# Mutating a minibinder against a thioesterase family protein

The target is a thioesterase family protein from Alistipes.

Target sequence: MARKTEIPIQKRFSDVDSFHHVNNVSQQMYFDVGKVDYYRRVLGEDVLFDRLRIITVATSTSYLGQIRLEDEIAVTTVASKVGNKSVTLAQQLIHTAADGSRRVCSESTSVMVAFDFAAQQAVPVPDAWRKRMLGDGTDSSHSR

Starting minibinder sequence: SPFRKEAEALLAFIQENMPGAKNIQLNPFAQKDPEKGIPEFRKLFEANGIEFFLEDKFKFEPQ

All structures and binding changes described here come from computation, not experiment.

## Design 1: Phe13Trp

Phe13, in the binder's first helix, rests against target Val57, Ser86, Val111 and Val113. Replacing it with tryptophan is predicted to weaken binding greatly. No reliable binding pose emerges, so new contacts cannot be assigned, but the larger indole ring may not fit this valine-rich surface. The starting design remains the parent sequence.

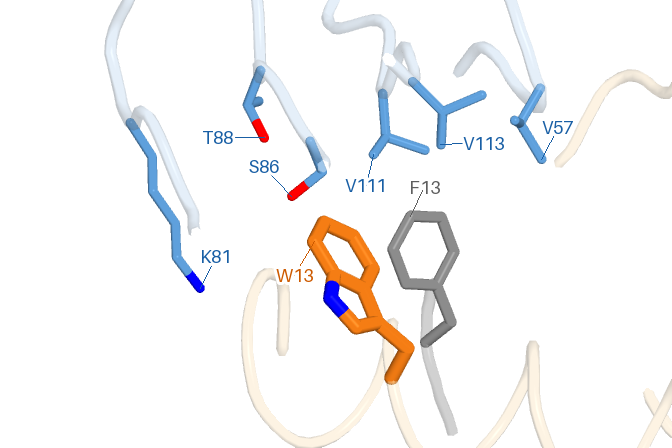
Phe13Trp overlaid on the parent's pose, with the old side chain gray, the new one orange, and target Val57, Ser86, Val111 and Val113 among the blue residues. Each close-up shows one of several predicted models, with close polar atoms joined by dashes; a bond that most other predictions lack is treated as absent in the text.

## Design 2: Asn27Ile

Asn27, on the binder's strand, becomes isoleucine. The asparagine touches target Val57, pairs with its backbone, and makes a side-chain hydrogen bond to the backbone of target Thr56. Predicted affinity is much lower, and the mutation is discarded. The new pose is uncertain, but isoleucine's side chain cannot hydrogen-bond, which may explain the loss.

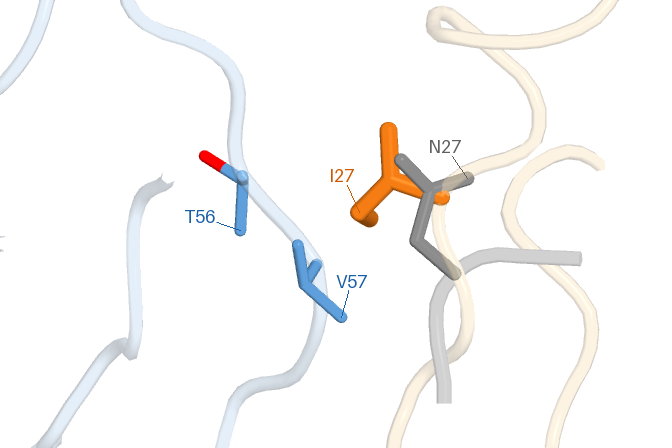
Asn27Ile beside target Thr56 and Val57.

## Design 3: Gln25Ile and Ala30Phe

Binder strand residue Gln25, whose backbone pairs with target Thr59, becomes isoleucine. Loop residue Ala30, which only grazes target Ile55, Thr56 and Val57, becomes phenylalanine. The predicted effect is strongly positive, and both mutations enter the parent sequence.

Ile25 keeps the backbone pairing, while Phe30 lies against target Ile55, Val57, Val113 and Phe115. The pose shifts: binder Phe29 meets target Phe115 and Phe117, and binder Ile14 leaves target Ala58. Burial of this hydrophobic patch plausibly drives the gain, although this design cannot separate the two mutations.

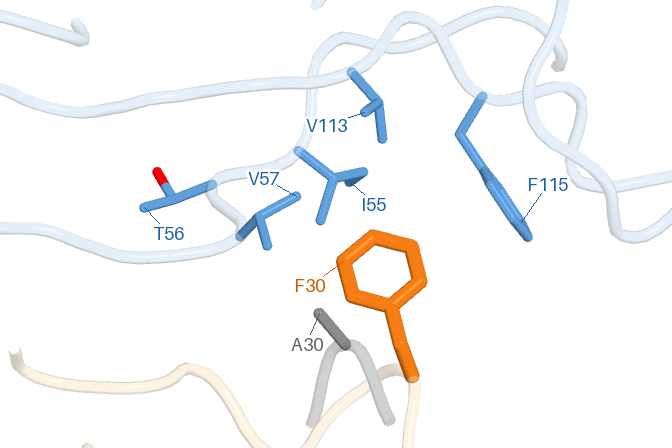
Ala30Phe with target Ile55, Thr56, Val57, Val113 and Phe115.

## Design 4: Ile24Glu and Gln63Trp

Binder strand residue Ile24, in light contact with target Thr59, becomes glutamate, and terminal Gln63, with no lasting contact, becomes tryptophan. The pair is predicted to be severely damaging and is dropped. The binder cannot be placed reliably. A charge may be costly on the pairing strand, but the tryptophan could also contribute.

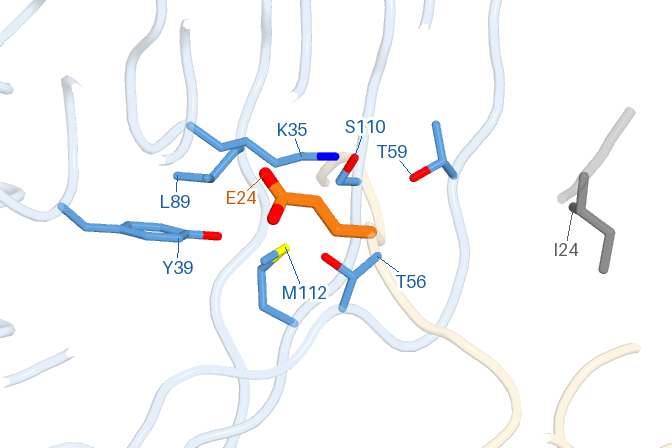
Ile24Glu overlaid on the parent's pose, with target residues including Lys35, Tyr39 and Thr59.

## Design 5: Phe13Met and Glu61Lys

Binder Phe13, now touching target Ser86 and Val111, becomes methionine, while loop residue Glu61, without a stable target partner, becomes lysine. The result is a far poorer predicted binder, so the parent sequence stands.

Met13 retains only Val111, and Lys61 finds no partner. Binder Asn17 gains a hydrogen bond to target Thr88, but binder Asn23 loses its side-chain bond to target Ser60. A flexible chain may cover this surface less well than a ring, though the charge reversal clouds that reading.

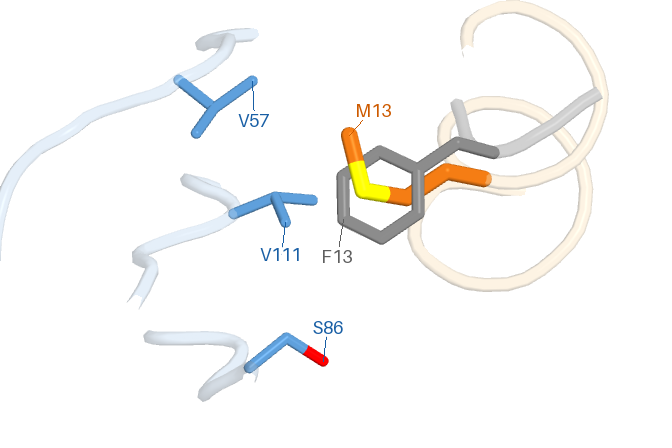
Phe13Met with target Val57, Ser86 and Val111.

## Design 6: Lys22Tyr

Tyrosine replaces Lys22, a binder loop residue that brushes target Ser60. Predicted affinity is far lower, and lysine stays. Tyr22 settles against target Ser62, but binder Phe13 leaves target Ser86, and the Asn23 side chain again loses its bond to Ser60. The new contact seems to come at the expense of more useful ones.

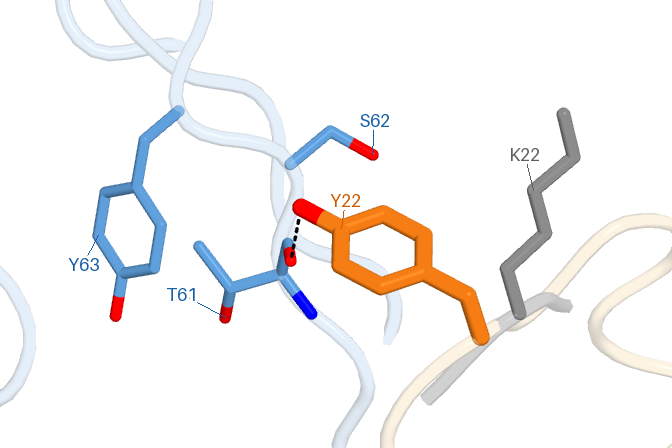
Lys22Tyr near target Thr61, Ser62 and Tyr63.

## Design 7: Gln31Leu

Binder loop residue Gln31, which has no persistent target contact, becomes leucine. This is predicted to be advantageous, and Leu31 joins the parent sequence. It makes no lasting contact either, but binder Leu26 now reaches target Val57. The benefit is probably indirect, perhaps through the conformation of the loop.

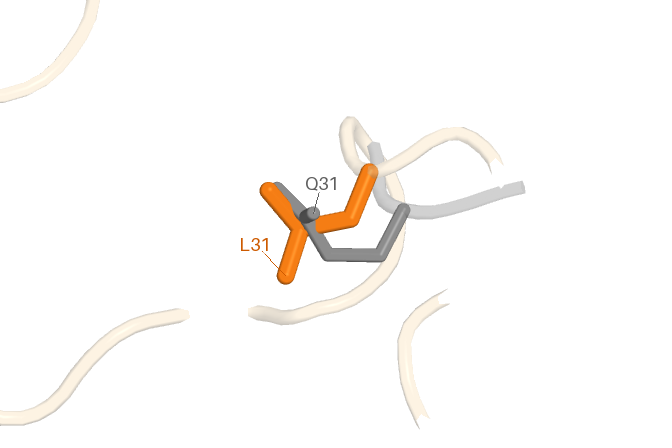
Gln31Leu, with no target residue close enough to draw.

## Design 8: Phe30Ala

Binder Phe30, which covers target Ile55, Val57, Val113 and Phe115, reverts to alanine. The predicted effect is negative, so Phe30 is kept. Ala30 merely skims Val57, and a new contact between binder Phe29 and Ile55 does not compensate. This reversion isolates position 30 and suggests that its ring buries hydrophobic surface that a methyl group cannot reach.

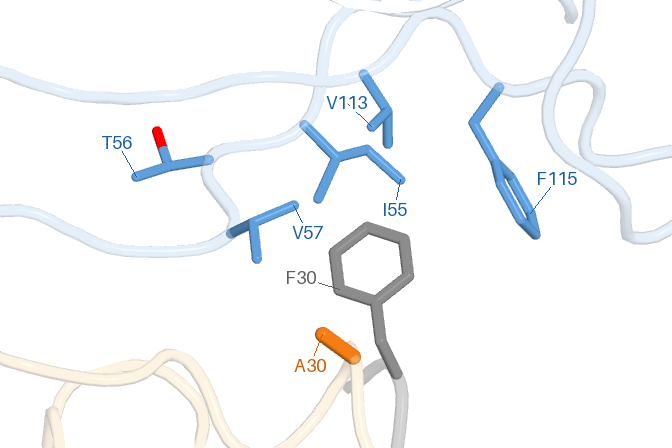
Phe30Ala with target Ile55, Thr56, Val57, Val113 and Phe115.

## Design 9: Pro2Leu and Glu6Asp

Pro2, in the binder's opening loop, becomes leucine, and Glu6, in its first helix, becomes aspartate. Neither original residue steadily touches the target. Together the mutations are predicted to weaken binding and are set aside.

The replacements also lack lasting contacts. Binder Ile14 and Phe29 gain target Ala58 and Ile55, respectively, while binder Leu26 leaves target Val57 and binder Asn23 loses its side-chain bond to target Ser60. Any cause is probably indirect, such as aspartate's lower helix propensity.

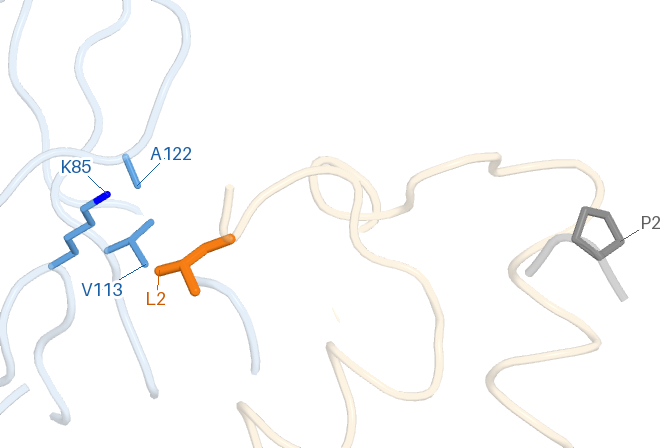
Pro2Leu, with the parent overlaid on the new pose, near target Lys85, Val113 and Ala122.

## Design 10: Glu6Asp and Asn27Ser

Glu6Asp, away from the interface, is now combined with serine in place of binder Asn27, which bonds to target Thr56 and Val57. Predicted affinity is lower, and neither mutation is kept. Ser27 preserves the Val57 contacts but not the bond to Thr56, and binder Met18 loses target Ser110. Serine may be too short to substitute for the amide.

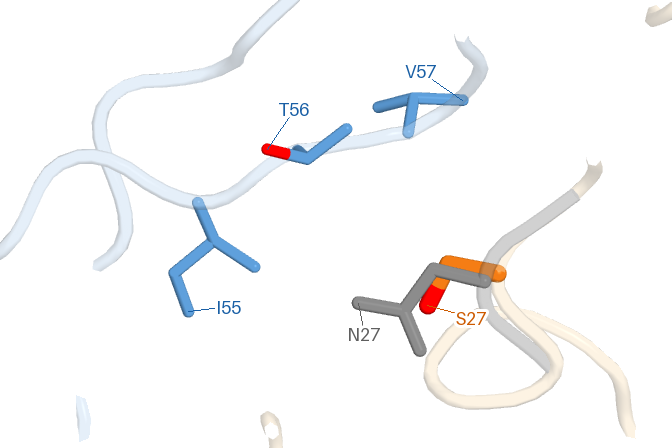
Asn27Ser with target Ile55, Thr56 and Val57.

## Design 11: Pro2Leu and Asn27Ser

Here Pro2Leu, at a noncontacting binder position, accompanies Asn27Ser, at the position bonded to target Thr56 and Val57. This is a poorer predicted binder than the parent sequence, which is retained. The Thr56 bond again disappears, although binder Phe29 gains target Ile55. The repeated loss casts suspicion on Ser27, but none of the three mutations in designs 9 to 11 appears alone.

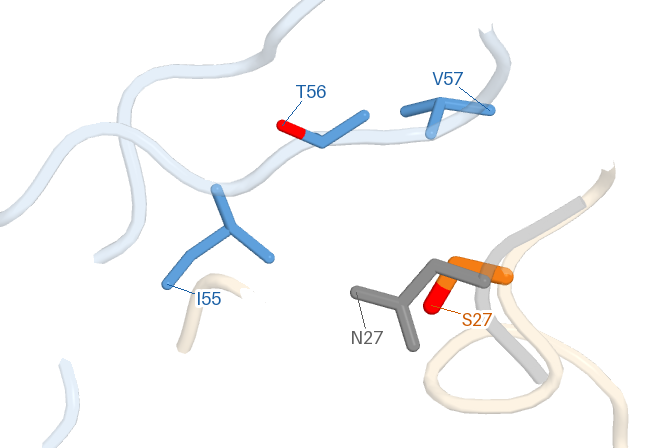
Asn27Ser in this design, beside target Ile55, Thr56 and Val57.

## Design 12: Phe29Glu and Phe60Tyr

In the binder's loops, glutamate replaces Phe29, which lies against target Phe115 and Phe117, and tyrosine replaces Phe60, which has no regular partner. The combination is predicted to be damaging and is not carried forward. Glu29 loses the aromatic contacts, while Tyr60 only brushes target Asp32. A carboxylate is probably a poor match for these nonpolar rings.

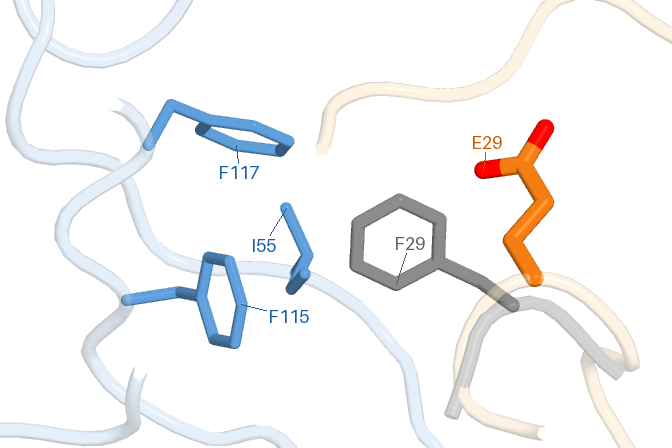
Phe29Glu with target Ile55, Phe115 and Phe117.

## Design 13: Asn23Tyr and Leu26Trp

On the binder's strand, Asn23, which hydrogen-bonds to target Ser60 and the Thr61 backbone, becomes tyrosine. Leu26, which touches target Val57, becomes tryptophan. The predicted effect is strongly negative, and both are rejected. With no dependable pose, contacts offer no explanation, though bulky rings might disrupt the strand's hydrogen bonding.

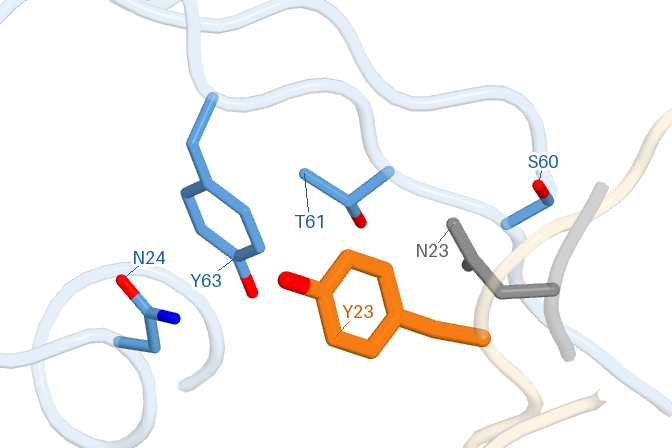
Asn23Tyr with target Asn24, Ser60, Thr61 and Tyr63.

## Design 14: Leu10Ala and Asn23Ser

Binder helix residue Leu10, which grazes target Val57, becomes alanine, and binder Asn23, bonded to target Ser60 and Thr61, becomes serine. Predicted affinity is lower, leaving the parent sequence unchanged.

Ala10 has no lasting contact, and Ser23 keeps only its backbone bond to Ser60. The pose shifts, bringing binder Met18 and Ile24 onto target Thr59 and Ala58 but removing contacts from binder Phe13, Met18 and Leu26. The missing amide, the smaller helix side chain or both may be responsible.

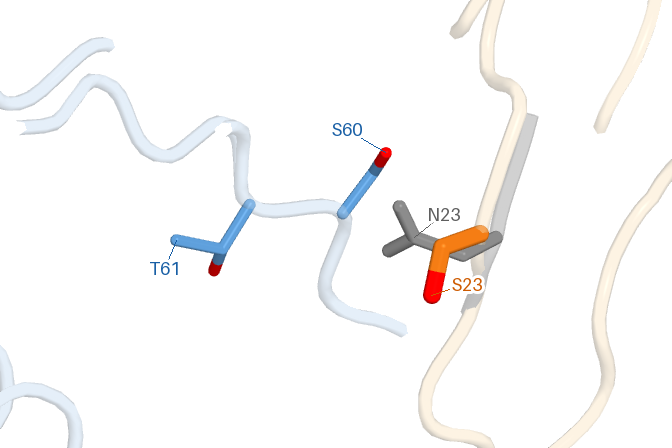
Asn23Ser beside target Ser60 and Thr61.

## Design 15: Phe60Tyr

Binder Phe60, without a steady target contact, now becomes tyrosine on its own. The mutation is predicted to be tolerated, with essentially no change, and is not adopted. Tyr60 also lacks a stable partner, and binder Leu26 loses target Val57 at no apparent cost. This points to Phe29Glu as the likely source of the loss in design 12.

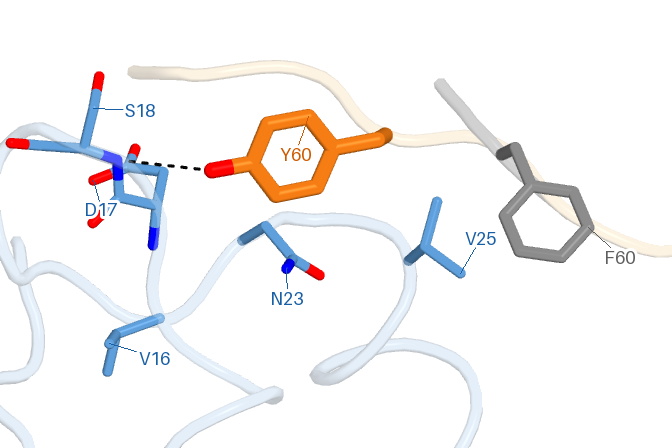
Phe60Tyr with target Val16, Asp17, Ser18, Asn23 and Val25.

## Design 16: Phe13Leu

Leucine replaces binder Phe13, which contacts target Val57, Ser86 and Val111 in the parent sequence. The mutation is predicted to weaken binding, so phenylalanine stays.

Leu13 keeps the valines but loses Ser86. Binder Ile14 and Asn17 gain contacts, but binder Met18 leaves target Ser60, and binder Asn23 loses its side-chain bonds to target Ser60 and Thr61. Taken with the tryptophan and methionine designs, this suggests that a flat ring of phenylalanine's size seats the binder best.

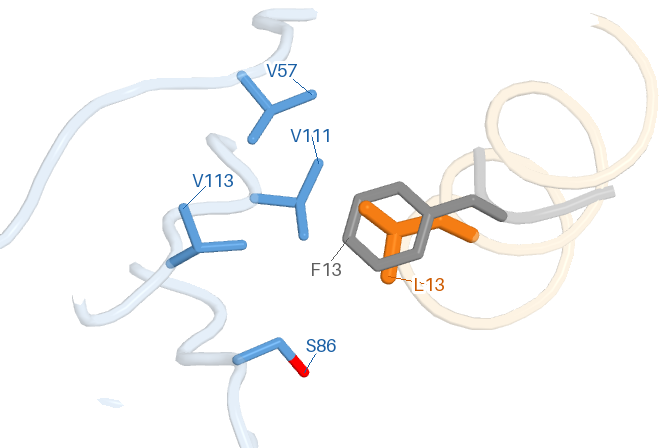
Phe13Leu with target Val57, Ser86, Val111 and Val113.

## Design 17: Met18Ile and Leu26Trp

Binder loop residue Met18, which spans target Ala58, Ser60, Thr109, Ser110 and Val111, becomes isoleucine. Binder Leu26, against target Val57, becomes tryptophan. The predicted effect is negative, and the pair is discarded.

Ile18 loses Ala58 and Ser110. Trp26 holds Val57, but the pose shifts and binder Phe13 and Phe30 lose that residue, while binder Phe29 gains target Ile55. Branched isoleucine may lack methionine's reach, or tryptophan may crowd its neighbors.

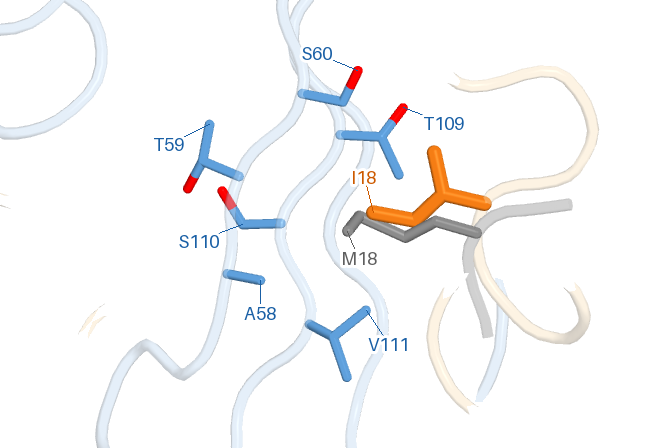
Met18Ile with target Ala58, Thr59, Ser60, Thr109, Ser110 and Val111.

## The resulting binder: Gln25Ile, Ala30Phe and Gln31Leu

Design 7 is the best overall, a far better predicted binder than the starting sequence, with a confidently modelled interface.

Final sequence: SPFRKEAEALLAFIQENMPGAKNIILNPFFLKDPEKGIPEFRKLFEANGIEFFLEDKFKFEPQ

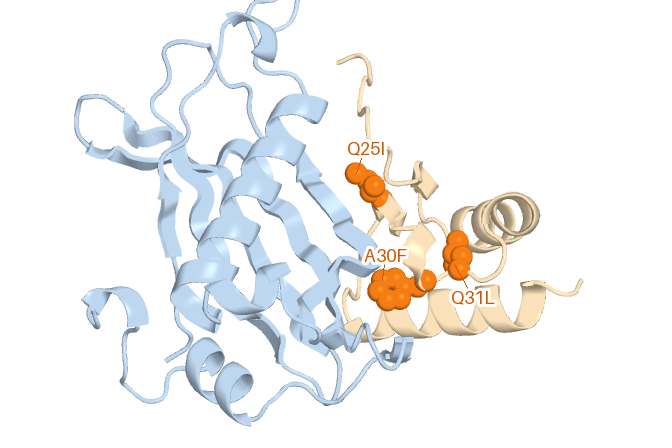
The final complex, with the target pale blue, the binder pale orange, and side chains that differ from the start as orange spheres.

The predictions favor a binder strand that pairs with target Thr59 and Val57 through the backbones of positions 25 and 27. Asparagine is preferred at binder positions 23 and 27, where its amide reaches target Ser60, Thr61 and Thr56. Every design that replaces either asparagine fares worse.

Around this strand, the predictions favor well-fitted hydrophobic side chains. Binder Phe30 covers target Ile55, Val57, Val113 and Phe115, and binder Phe29 meets target Phe115 and Phe117. Binder Phe13 supplies a ring, and Met18 a long flexible chain, beside target Val111. Binder Leu31 appears to help indirectly, while the separate value of Ile25 is unknown. Binder Asn17 hydrogen-bonds to target Lys81 and binder Lys59 forms a salt bridge with target Asp32, though neither is tested by mutation.

The predictions argue against shrinking binder Phe30, replacing Phe13 or placing tyrosine at position 22. Less directly, paired mutations caution against negative charge at positions 24 and 29 and tryptophan at 26. Added bulk appears most useful where it covers open hydrophobic surface and leaves the strand's hydrogen bonds intact.